The target is a DUF2188 domain-containing protein from Thiothrix.

Target sequence (residues cited without a prefix): MNRTYSVYHDGVELLETESRRQAIQLAKAKADEWQAAIHIYENDEITGDQWLIMRVEPTQGKEVSP

Starting antibody Fv (heavy chain H:, light chain L:, each numbered sequentially): VH: QVQLQESGPGLVKPSETLSLTCTVSGGSINEDGDSWGWIRQPPGKGLEWIGSINFGGTTNYNPSLKSRVTISVDTSKNQFSLKMNSMTAADTAVYYCARLREFRYYYSRGQLTVLFDYWGQGTLVTVSS VL: QSALTQPPSVSGAPGQRVAISCTGSSAYIGAGNSVHWYQQLPRTAPKLLIYGNDKRRSGVPDRFSGSQSGTSASLVITGLQPEDEADYFCQSYDSSVSVVVFGTGTKVTVL

This is the structural model for those sequences.
């Protein structure tokens, strides 16, 4: 089945990718960079449904790069 | 398949605090995209959302109940709980726990919405007058 | 009171069509909000039937359909069967204040 992942910040899509790993990596990086929640949705390309699968929060205000 | 089961006392005296627990099985409460909610239904009446909690601990409550409701999660037990203070006869209801999913429609850029895709069987709580 | 209003009851004979309306303010229907529908069989928990206005959950017969227009949503059952006798609830979400609302509920009776 066609599954892709969308990375969102504040309603704006940052990335759409077939790679769940790439979506998670970007979300973690942006959450820390912007000190903001980044959301990952799994897309069903046939139906257009997007289901939230992960909420990525910044690491407690620390200045740490993963 | 995710399954939910409510547990707690079926009888509560007026002015006391209701405490219910929902045990999640067939899945982890730690699933980062999932949220967990409580809904109640007075006998013969409709459904009323009480509140929800996500994996990160953020809670959302029905404004009409917010002053007396607390929802919490215990990840080590795969459970989430409801506490409701100052119970009265009007609070007599079947209490359900449920899994809450966040959804939107990609092609229309539709607003975020939430829905409840798995429900517990419900537990009747009677407040004796 | 509930922000989403449904008729208290509707009835039909087997094989007939029944429709259930769900009406509310634009805060709950019509401003991009999706409406979901739940079936509650007697003495059981509700279960999700229709989501996103018109999408059937896996395993739901195609005699169930949903729609939304203006500040109203509708659930339609065609080919009504005895096992469809249940309570039906619509549900919406106001994302601006993170509030879930359920409709007042409709009892479907199969004659």
């Amino acid at each position: 089945m066609n599954r892709t992942y969308s990375v969102y910040h504040d309603g704006v899509e940052l990335l759409e990718t077939e790679s769940r790993r790439q979506a998670i990596q970007l979300a973690k990086a942006k959450a820390d960079e912007w000190q903001a929640a980044i959301h990952i949705y799994e897309n069903d390309e046939i139906t257009g449904d997007q289901w939230l699968i992960m909420r990525v929060e910044p690491t407690q205000g620390k200045e740490v790069s993963p | 398949q995710v399954q939910l089961q409510e547990s707690g006392p079926g009888l509560v005296k007026p002015s006391e605090t209701l405490s219910l627990t929902c045990t999640v099985s067939g899945g982890s409460i730690n699933e980062d995209g999932d949220s967990w909610g409580w809904i109640r239904q007075p006998p013969g009446k409709g459904l009323e959302w009480i509140g929800s909690i996500n994996f990160g601990g953020t809670t959302n409550y029905n404004p009409s109940l917010k002053s007396r409701v607390t929802i919490s999660v215990d990840t080590s037990k795969n459970q989430f709980s409801l506490k409701m203070n100052s119970m009265t006869a009007a609070d007599t209801a079947v209490y359900y726990c449920a899994r809450l999913r966040e959804f939107r429609y990609y092609y229309s850029r539709g607003q975020l919405t939430v829905l409840f895709d798995y429900w517990g069987q419900g537990t009747l709580v009677t407040v004796s007058s | 009171q509930s922000a989403l209003t449904q008729p208290p009851s509707v009835s039909g004979a087997p094989g007939q069509r029944v429709a259930i309306s769900c009406t509310g303010s634009s805060a709950y229907i019509g401003a991009g909000n999706s409406v979901h529908w739940y079936q509650q069989l007697p003495r059981t928990a509700p279960k999700l039937l229709i989501y996103g206005n018109d999408k059937r959950r896996s395993g739901v017969p195609d005699r169930f359909s949903g729609s939304q227009s203006g500040t109203s949503a509708s659930l339609v059952i065609t080919g009504l069967q005895p096992e469809d006798e249940a309570d039906y609830f619509c549900q919406s979400y106001d994302s601006s204040v993170s509030v879930v609302v359920f409709g007042t509920g409709t009892k479907v009776t199969v004659l």

None of these binders has been made or tested, and all structures and binding effects are predictions.

## Round 1: H:F103R and H:R104Y

Together, H:F103R and H:R104Y in CDR-H3 rank far below the starting design, which remains the working design. H:F103 lies against target D49 and W51, while H:R104 touches Y8, Y41 and Q50 and pairs backbones with Q50. The variant cannot be placed reliably. Lost aromatic packing or a poorly fitting tyrosine could each be responsible.

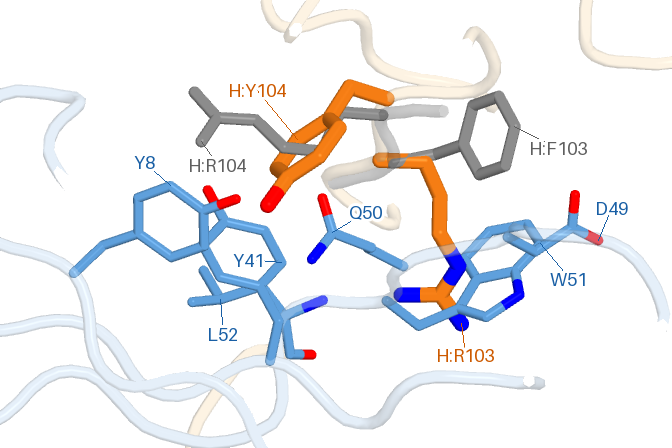
H:F103R and H:R104Y overlaid on the earlier pose near Y8, Y41 and D49–L52, with old side chains gray, new ones orange and target residues blue. The close-ups each come from a single predicted structure, whose polar contacts are dashed; the text follows the consensus of the predictions, so the two can differ.

## Round 2: H:S35W

H:S35W, in CDR-H1, ranks worse and is dropped. The serine hydrogen-bonds to R55. Tryptophan removes that hydroxyl and may crowd the site, although the variant's pose is too uncertain to show this.

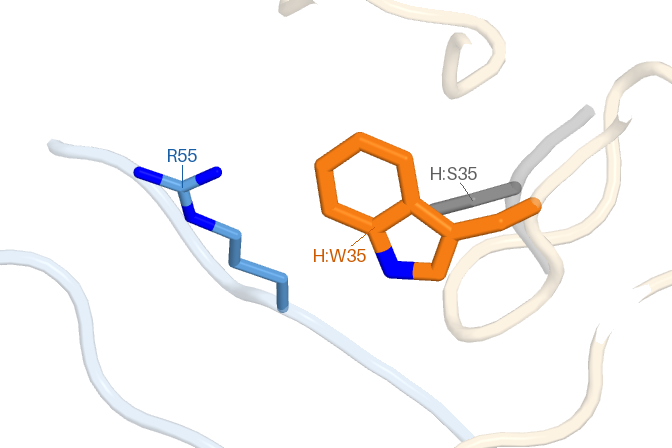
H:S35W beside target R55.

## Round 3: H:G33V and H:E102W

Combining H:G33V in CDR-H1 with H:E102W in CDR-H3 leaves the ranking about level, and neither is kept. Valine packs against I53 and M54, which glycine only grazes. Tryptophan retains the backbone pairing and packing with L52 but gives up glutamate's Y41 hydrogen bond and R55 salt bridge. H:D32 and H:S35 also release R55, while H:F55 settles against L52 and R55. New packing seems to offset lost polar contacts.

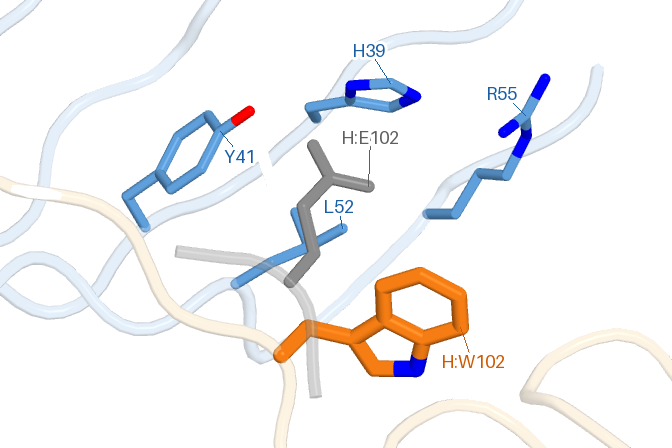
H:E102W among target H39, Y41, L52 and R55.

## Round 4: L:K55Y

With L:K55Y in CDR-L2, the complex is predicted to be less stable, so lysine stays. It forms a salt bridge with D49 that neutral tyrosine cannot replace. This is a plausible cause, though no dependable pose emerges.

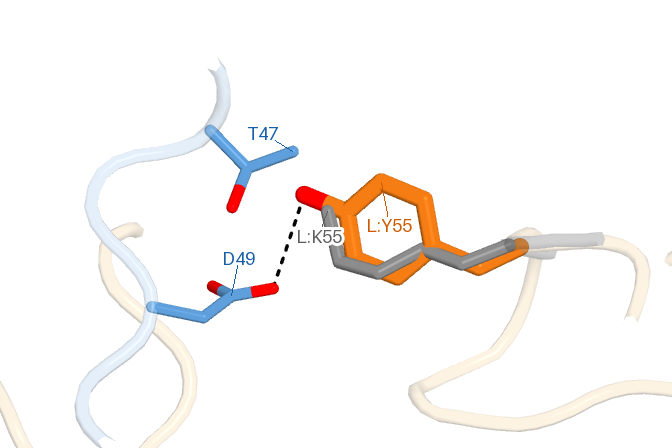
L:K55Y near target T47 and D49.

## Round 5: H:Y107N and H:L115E

The CDR-H3 pair H:Y107N and H:L115E scores far below the working design and is discarded. H:Y107 rests on G48 and hydrogen-bonds to the E45 backbone, and H:L115 packs against W51. Both replacements trade hydrophobic surface for polar groups, which may weaken packing. The binding geometry is unresolved, and neither mutation can be singled out.

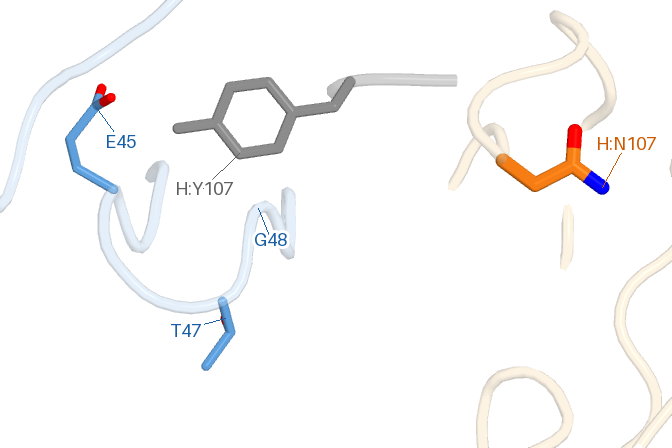
H:Y107N overlaid on the earlier pose near target E45, T47 and G48.

## Round 6: H:N54D and L:K55N

H:N54D in CDR-H2, paired with L:K55N, ranks lower and is not retained. H:N54 touches R55, so an acid there might look complementary, but L:K55N simultaneously removes the charge facing D49. That loss would fit round 4. Without a trustworthy pose or separate variants, the aspartate's effect is unknown.

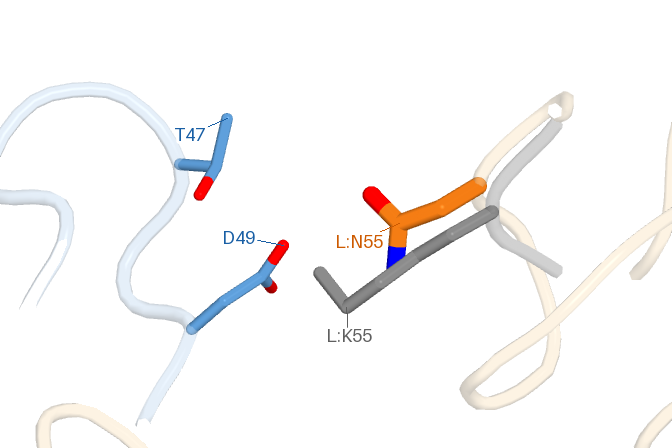
L:K55N near target T47 and D49.

## Round 7: H:L115I

H:L115I ranks about the same, so leucine remains. Isoleucine still packs against W51, suggesting that either aliphatic shape serves. Elsewhere, L:K55 gains contact with T47, while H:Y106 stops packing against G48 and L:Y51 loses its D49 hydrogen bond.

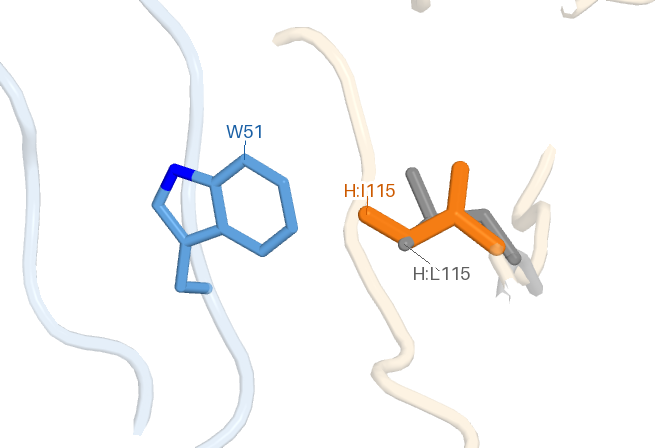
H:L115I beside target W51.

## Round 8: H:R101M

The CDR-H3 mutation H:R101M is predicted to bind more weakly and is set aside. Arginine lies against W51, where its guanidinium could form a cation–π interaction. Methionine offers a flexible chain without that charge, but its placement is uncertain.

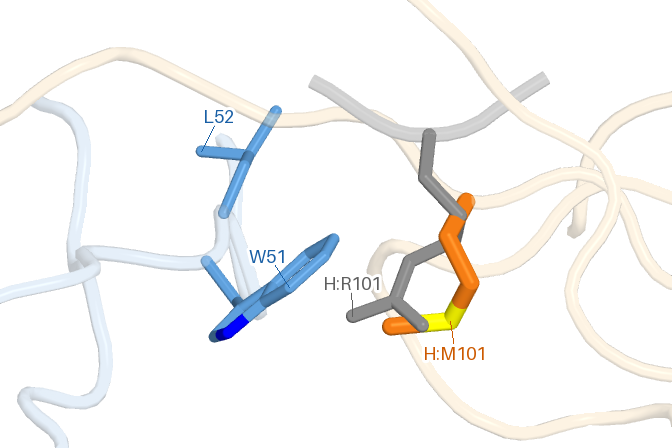
H:R101M near target W51 and L52.

## Round 9: H:D32M and H:Y106G

H:D32M in CDR-H1 and H:Y106G in CDR-H3 together make little difference to the ranking and are not adopted. Methionine only brushes I53, whereas aspartate contacts M54 and the R55 backbone. Glycine loses tyrosine's contacts with E16, G48 and Q50, and its backbone bonds to D49 instead. H:Y107 and L:K55 gain packing against T47, which may compensate. Neither original side chain appears indispensable.

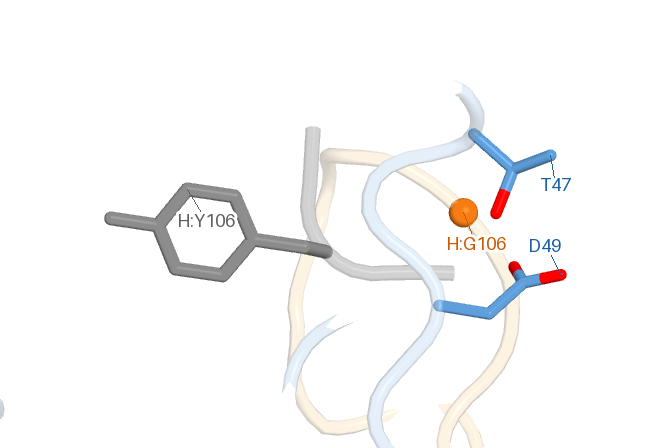
H:Y106G near target T47 and D49, with the old binder overlaid on the new pose.

## Round 10: H:R101Y

H:R101Y ranks far worse, and arginine is retained. Tyrosine could in principle stack on W51, yet the model finds no convincing arrangement. With methionine also scoring below arginine, hydrophobic surface alone seems insufficient here, and charge or shape probably matters.

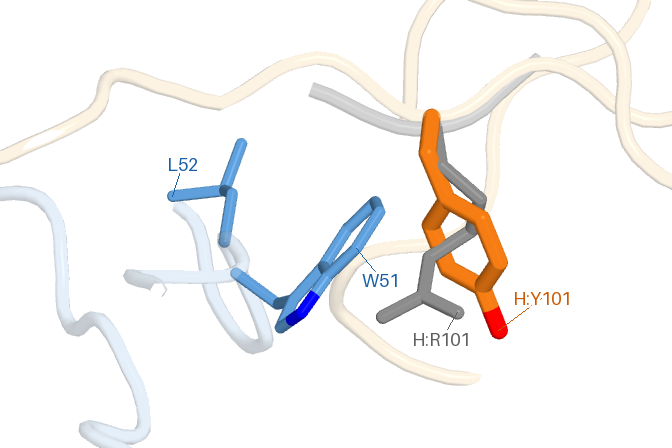
H:R101Y overlaid on the earlier pose near target W51 and L52.

## Round 11: H:R104K

H:R104K scores level with the working design and is not carried forward. Lysine preserves the packing against Y8, Y41 and Q50 and the backbone pairing with Q50, so either long, basic side chain appears to fit. H:D32, H:S35 and H:N54 lose their R55 contacts and H:Y105 gains one with D49, with little net effect.

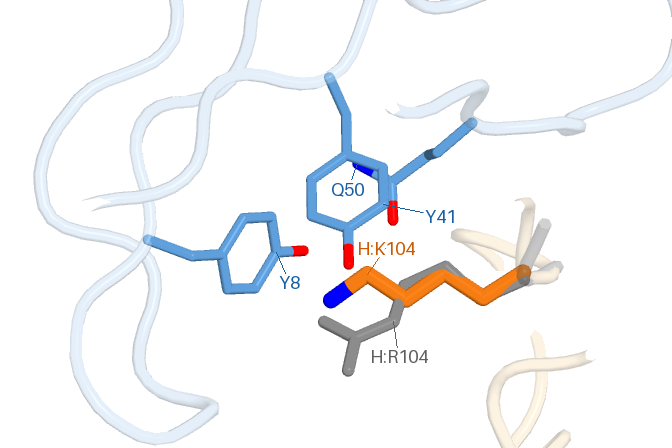
H:R104K among target Y8, Y41 and Q50.

## Round 12: H:E102D

H:E102D ranks better and enters the working design. The shorter acid keeps the backbone pairing and packing with L52, but in this model lacks the Y41 hydrogen bond and R55 salt bridge. These contacts do not explain the gain. As in round 3, glutamate's polar interactions look expendable.

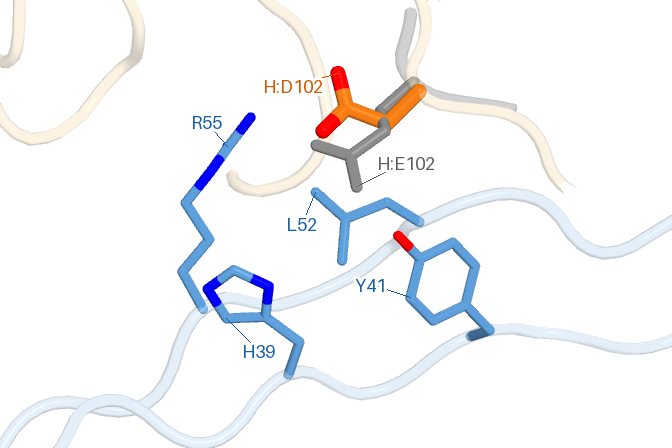
H:E102D among target H39, Y41, L52 and R55.

## Round 13: H:Y105S

Adding H:Y105S in CDR-H3 raises the ranking, and the mutation is kept. Tyrosine packs against G48, whereas serine makes only glancing contact. A smaller residue may let the loop settle more easily, though no new contact accounts for the improvement.

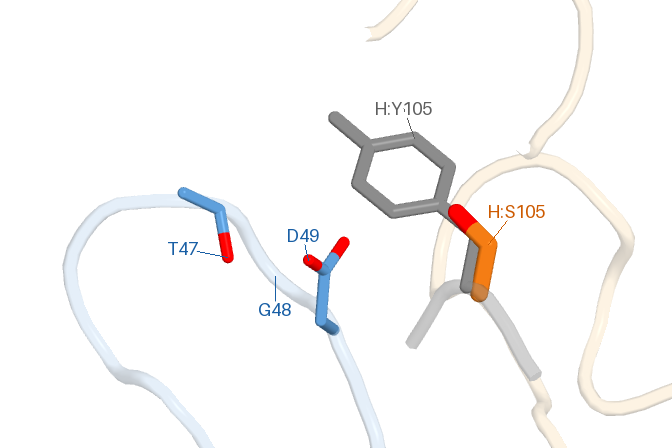
H:Y105S near target T47, G48 and D49.

## Round 14: H:N54Y and H:Y106L

H:N54Y with H:Y106L is predicted to bind more tightly, and both join the working design. Tyrosine maintains contact with R55, offering it an aromatic face. H:Y106 by now holds only its backbone pairing with G48; leucine keeps this and restores packing against G48 and Q50. A backbone bond from H:G33 to I53 and a salt bridge from H:D102 to R55, both seen in the preceding design's model, disappear. Better packing may outweigh them, but the credit belongs to the pair.

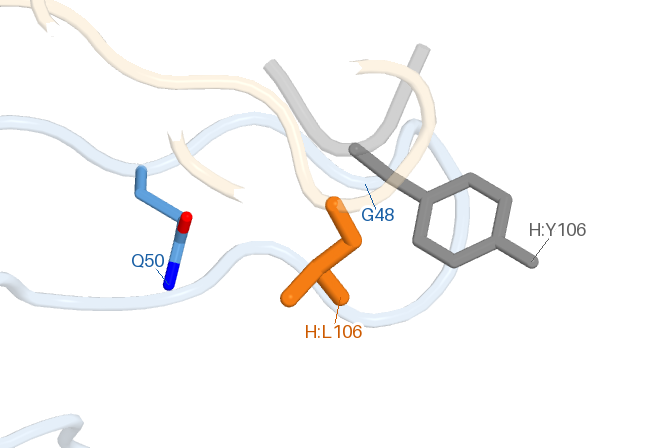
H:Y106L beside target G48 and Q50.

## Round 15: H:Y107F

The ranking is essentially unchanged by H:Y107F, so tyrosine stays. Both rings pack against T47 and G48, suggesting that the hydroxyl adds little at this stage.

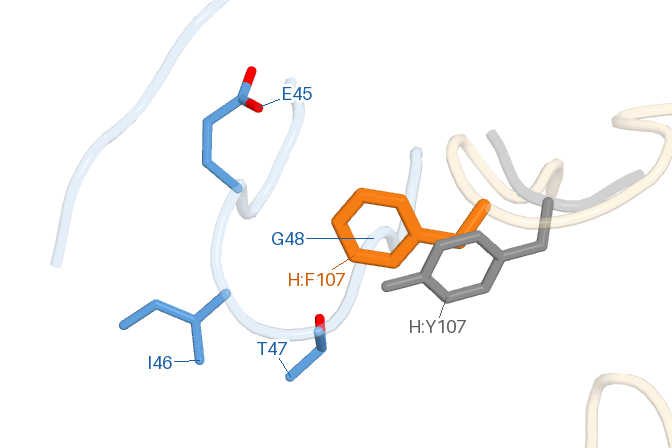
H:Y107F alongside target E45, I46, T47 and G48.

## Round 16: H:N60Y

H:N60Y, in CDR-H2, scores far below the working design and is rejected. Neither residue makes a lasting target contact, yet H:D32 loses a hydrogen bond to R55 and H:R104 loses one to the D10 backbone. The bulky ring may disturb the binding loops indirectly.

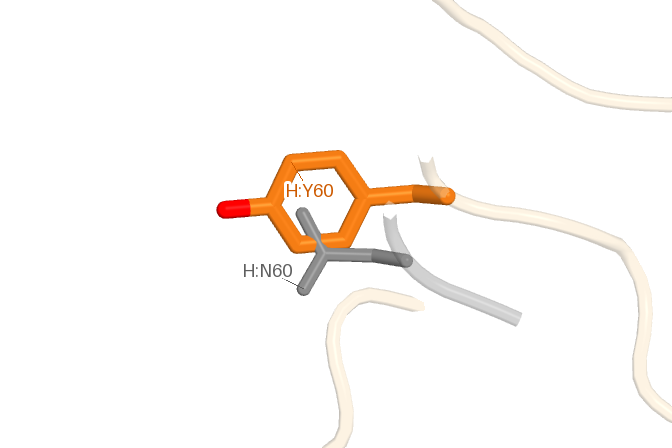
Close-up of H:N60Y, with no target residue near enough to be drawn.

## The resulting design

The best design carries H:N54Y, H:E102D, H:Y105S and H:Y106L. It ranks far above the start, with moderate confidence in its predicted interface.

Final sequence: VH: QVQLQESGPGLVKPSETLSLTCTVSGGSINEDGDSWGWIRQPPGKGLEWIGSIYFGGTTNYNPSLKSRVTISVDTSKNQFSLKMNSMTAADTAVYYCARLRDFRSLYSRGQLTVLFDYWGQGTLVTVSS VL: QSALTQPPSVSGAPGQRVAISCTGSSAYIGAGNSVHWYQQLPRTAPKLLIYGNDKRRSGVPDRFSGSQSGTSASLVITGLQPEDEADYFCQSYDSSVSVVVFGTGTKVTVL

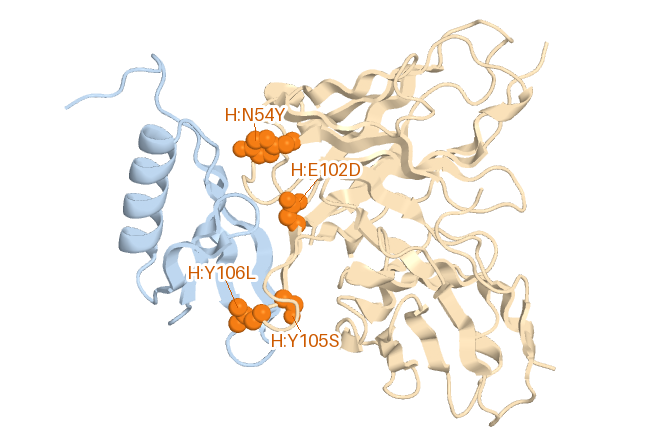
The final complex, with the target pale blue, the binder pale orange and side chains that differ from the start as orange spheres.

## What the predictions favor

The models favor a CDR-H3 running along the target's G48–L52 strand, with backbone pairing from H:D102 to L52, H:R104 to Q50 and H:L106 to G48. Around W51, they support keeping arginine at H:101, phenylalanine at H:103 and leucine or isoleucine at H:115. The Y8/Y41/Q50 patch accepts arginine or lysine at H:104, and T47/G48 accepts either tyrosine or phenylalanine at H:107. D49 appears to want the positive charge of L:K55, with L:Y51 alongside.

Aspartate is preferred to glutamate at H:102, and serine to tyrosine at H:105. Near R55, serine suits H:35, while tyrosine at H:54 is supported only together with leucine at H:106.

The predictions argue against methionine or tyrosine at H:101, neutral residues at L:55, and bulky aromatics at H:35 or the non-contacting H:60. They also disfavor the pairs H:F103R/H:R104Y and H:Y107N/H:L115E, each of which strips hydrophobic packing from W51.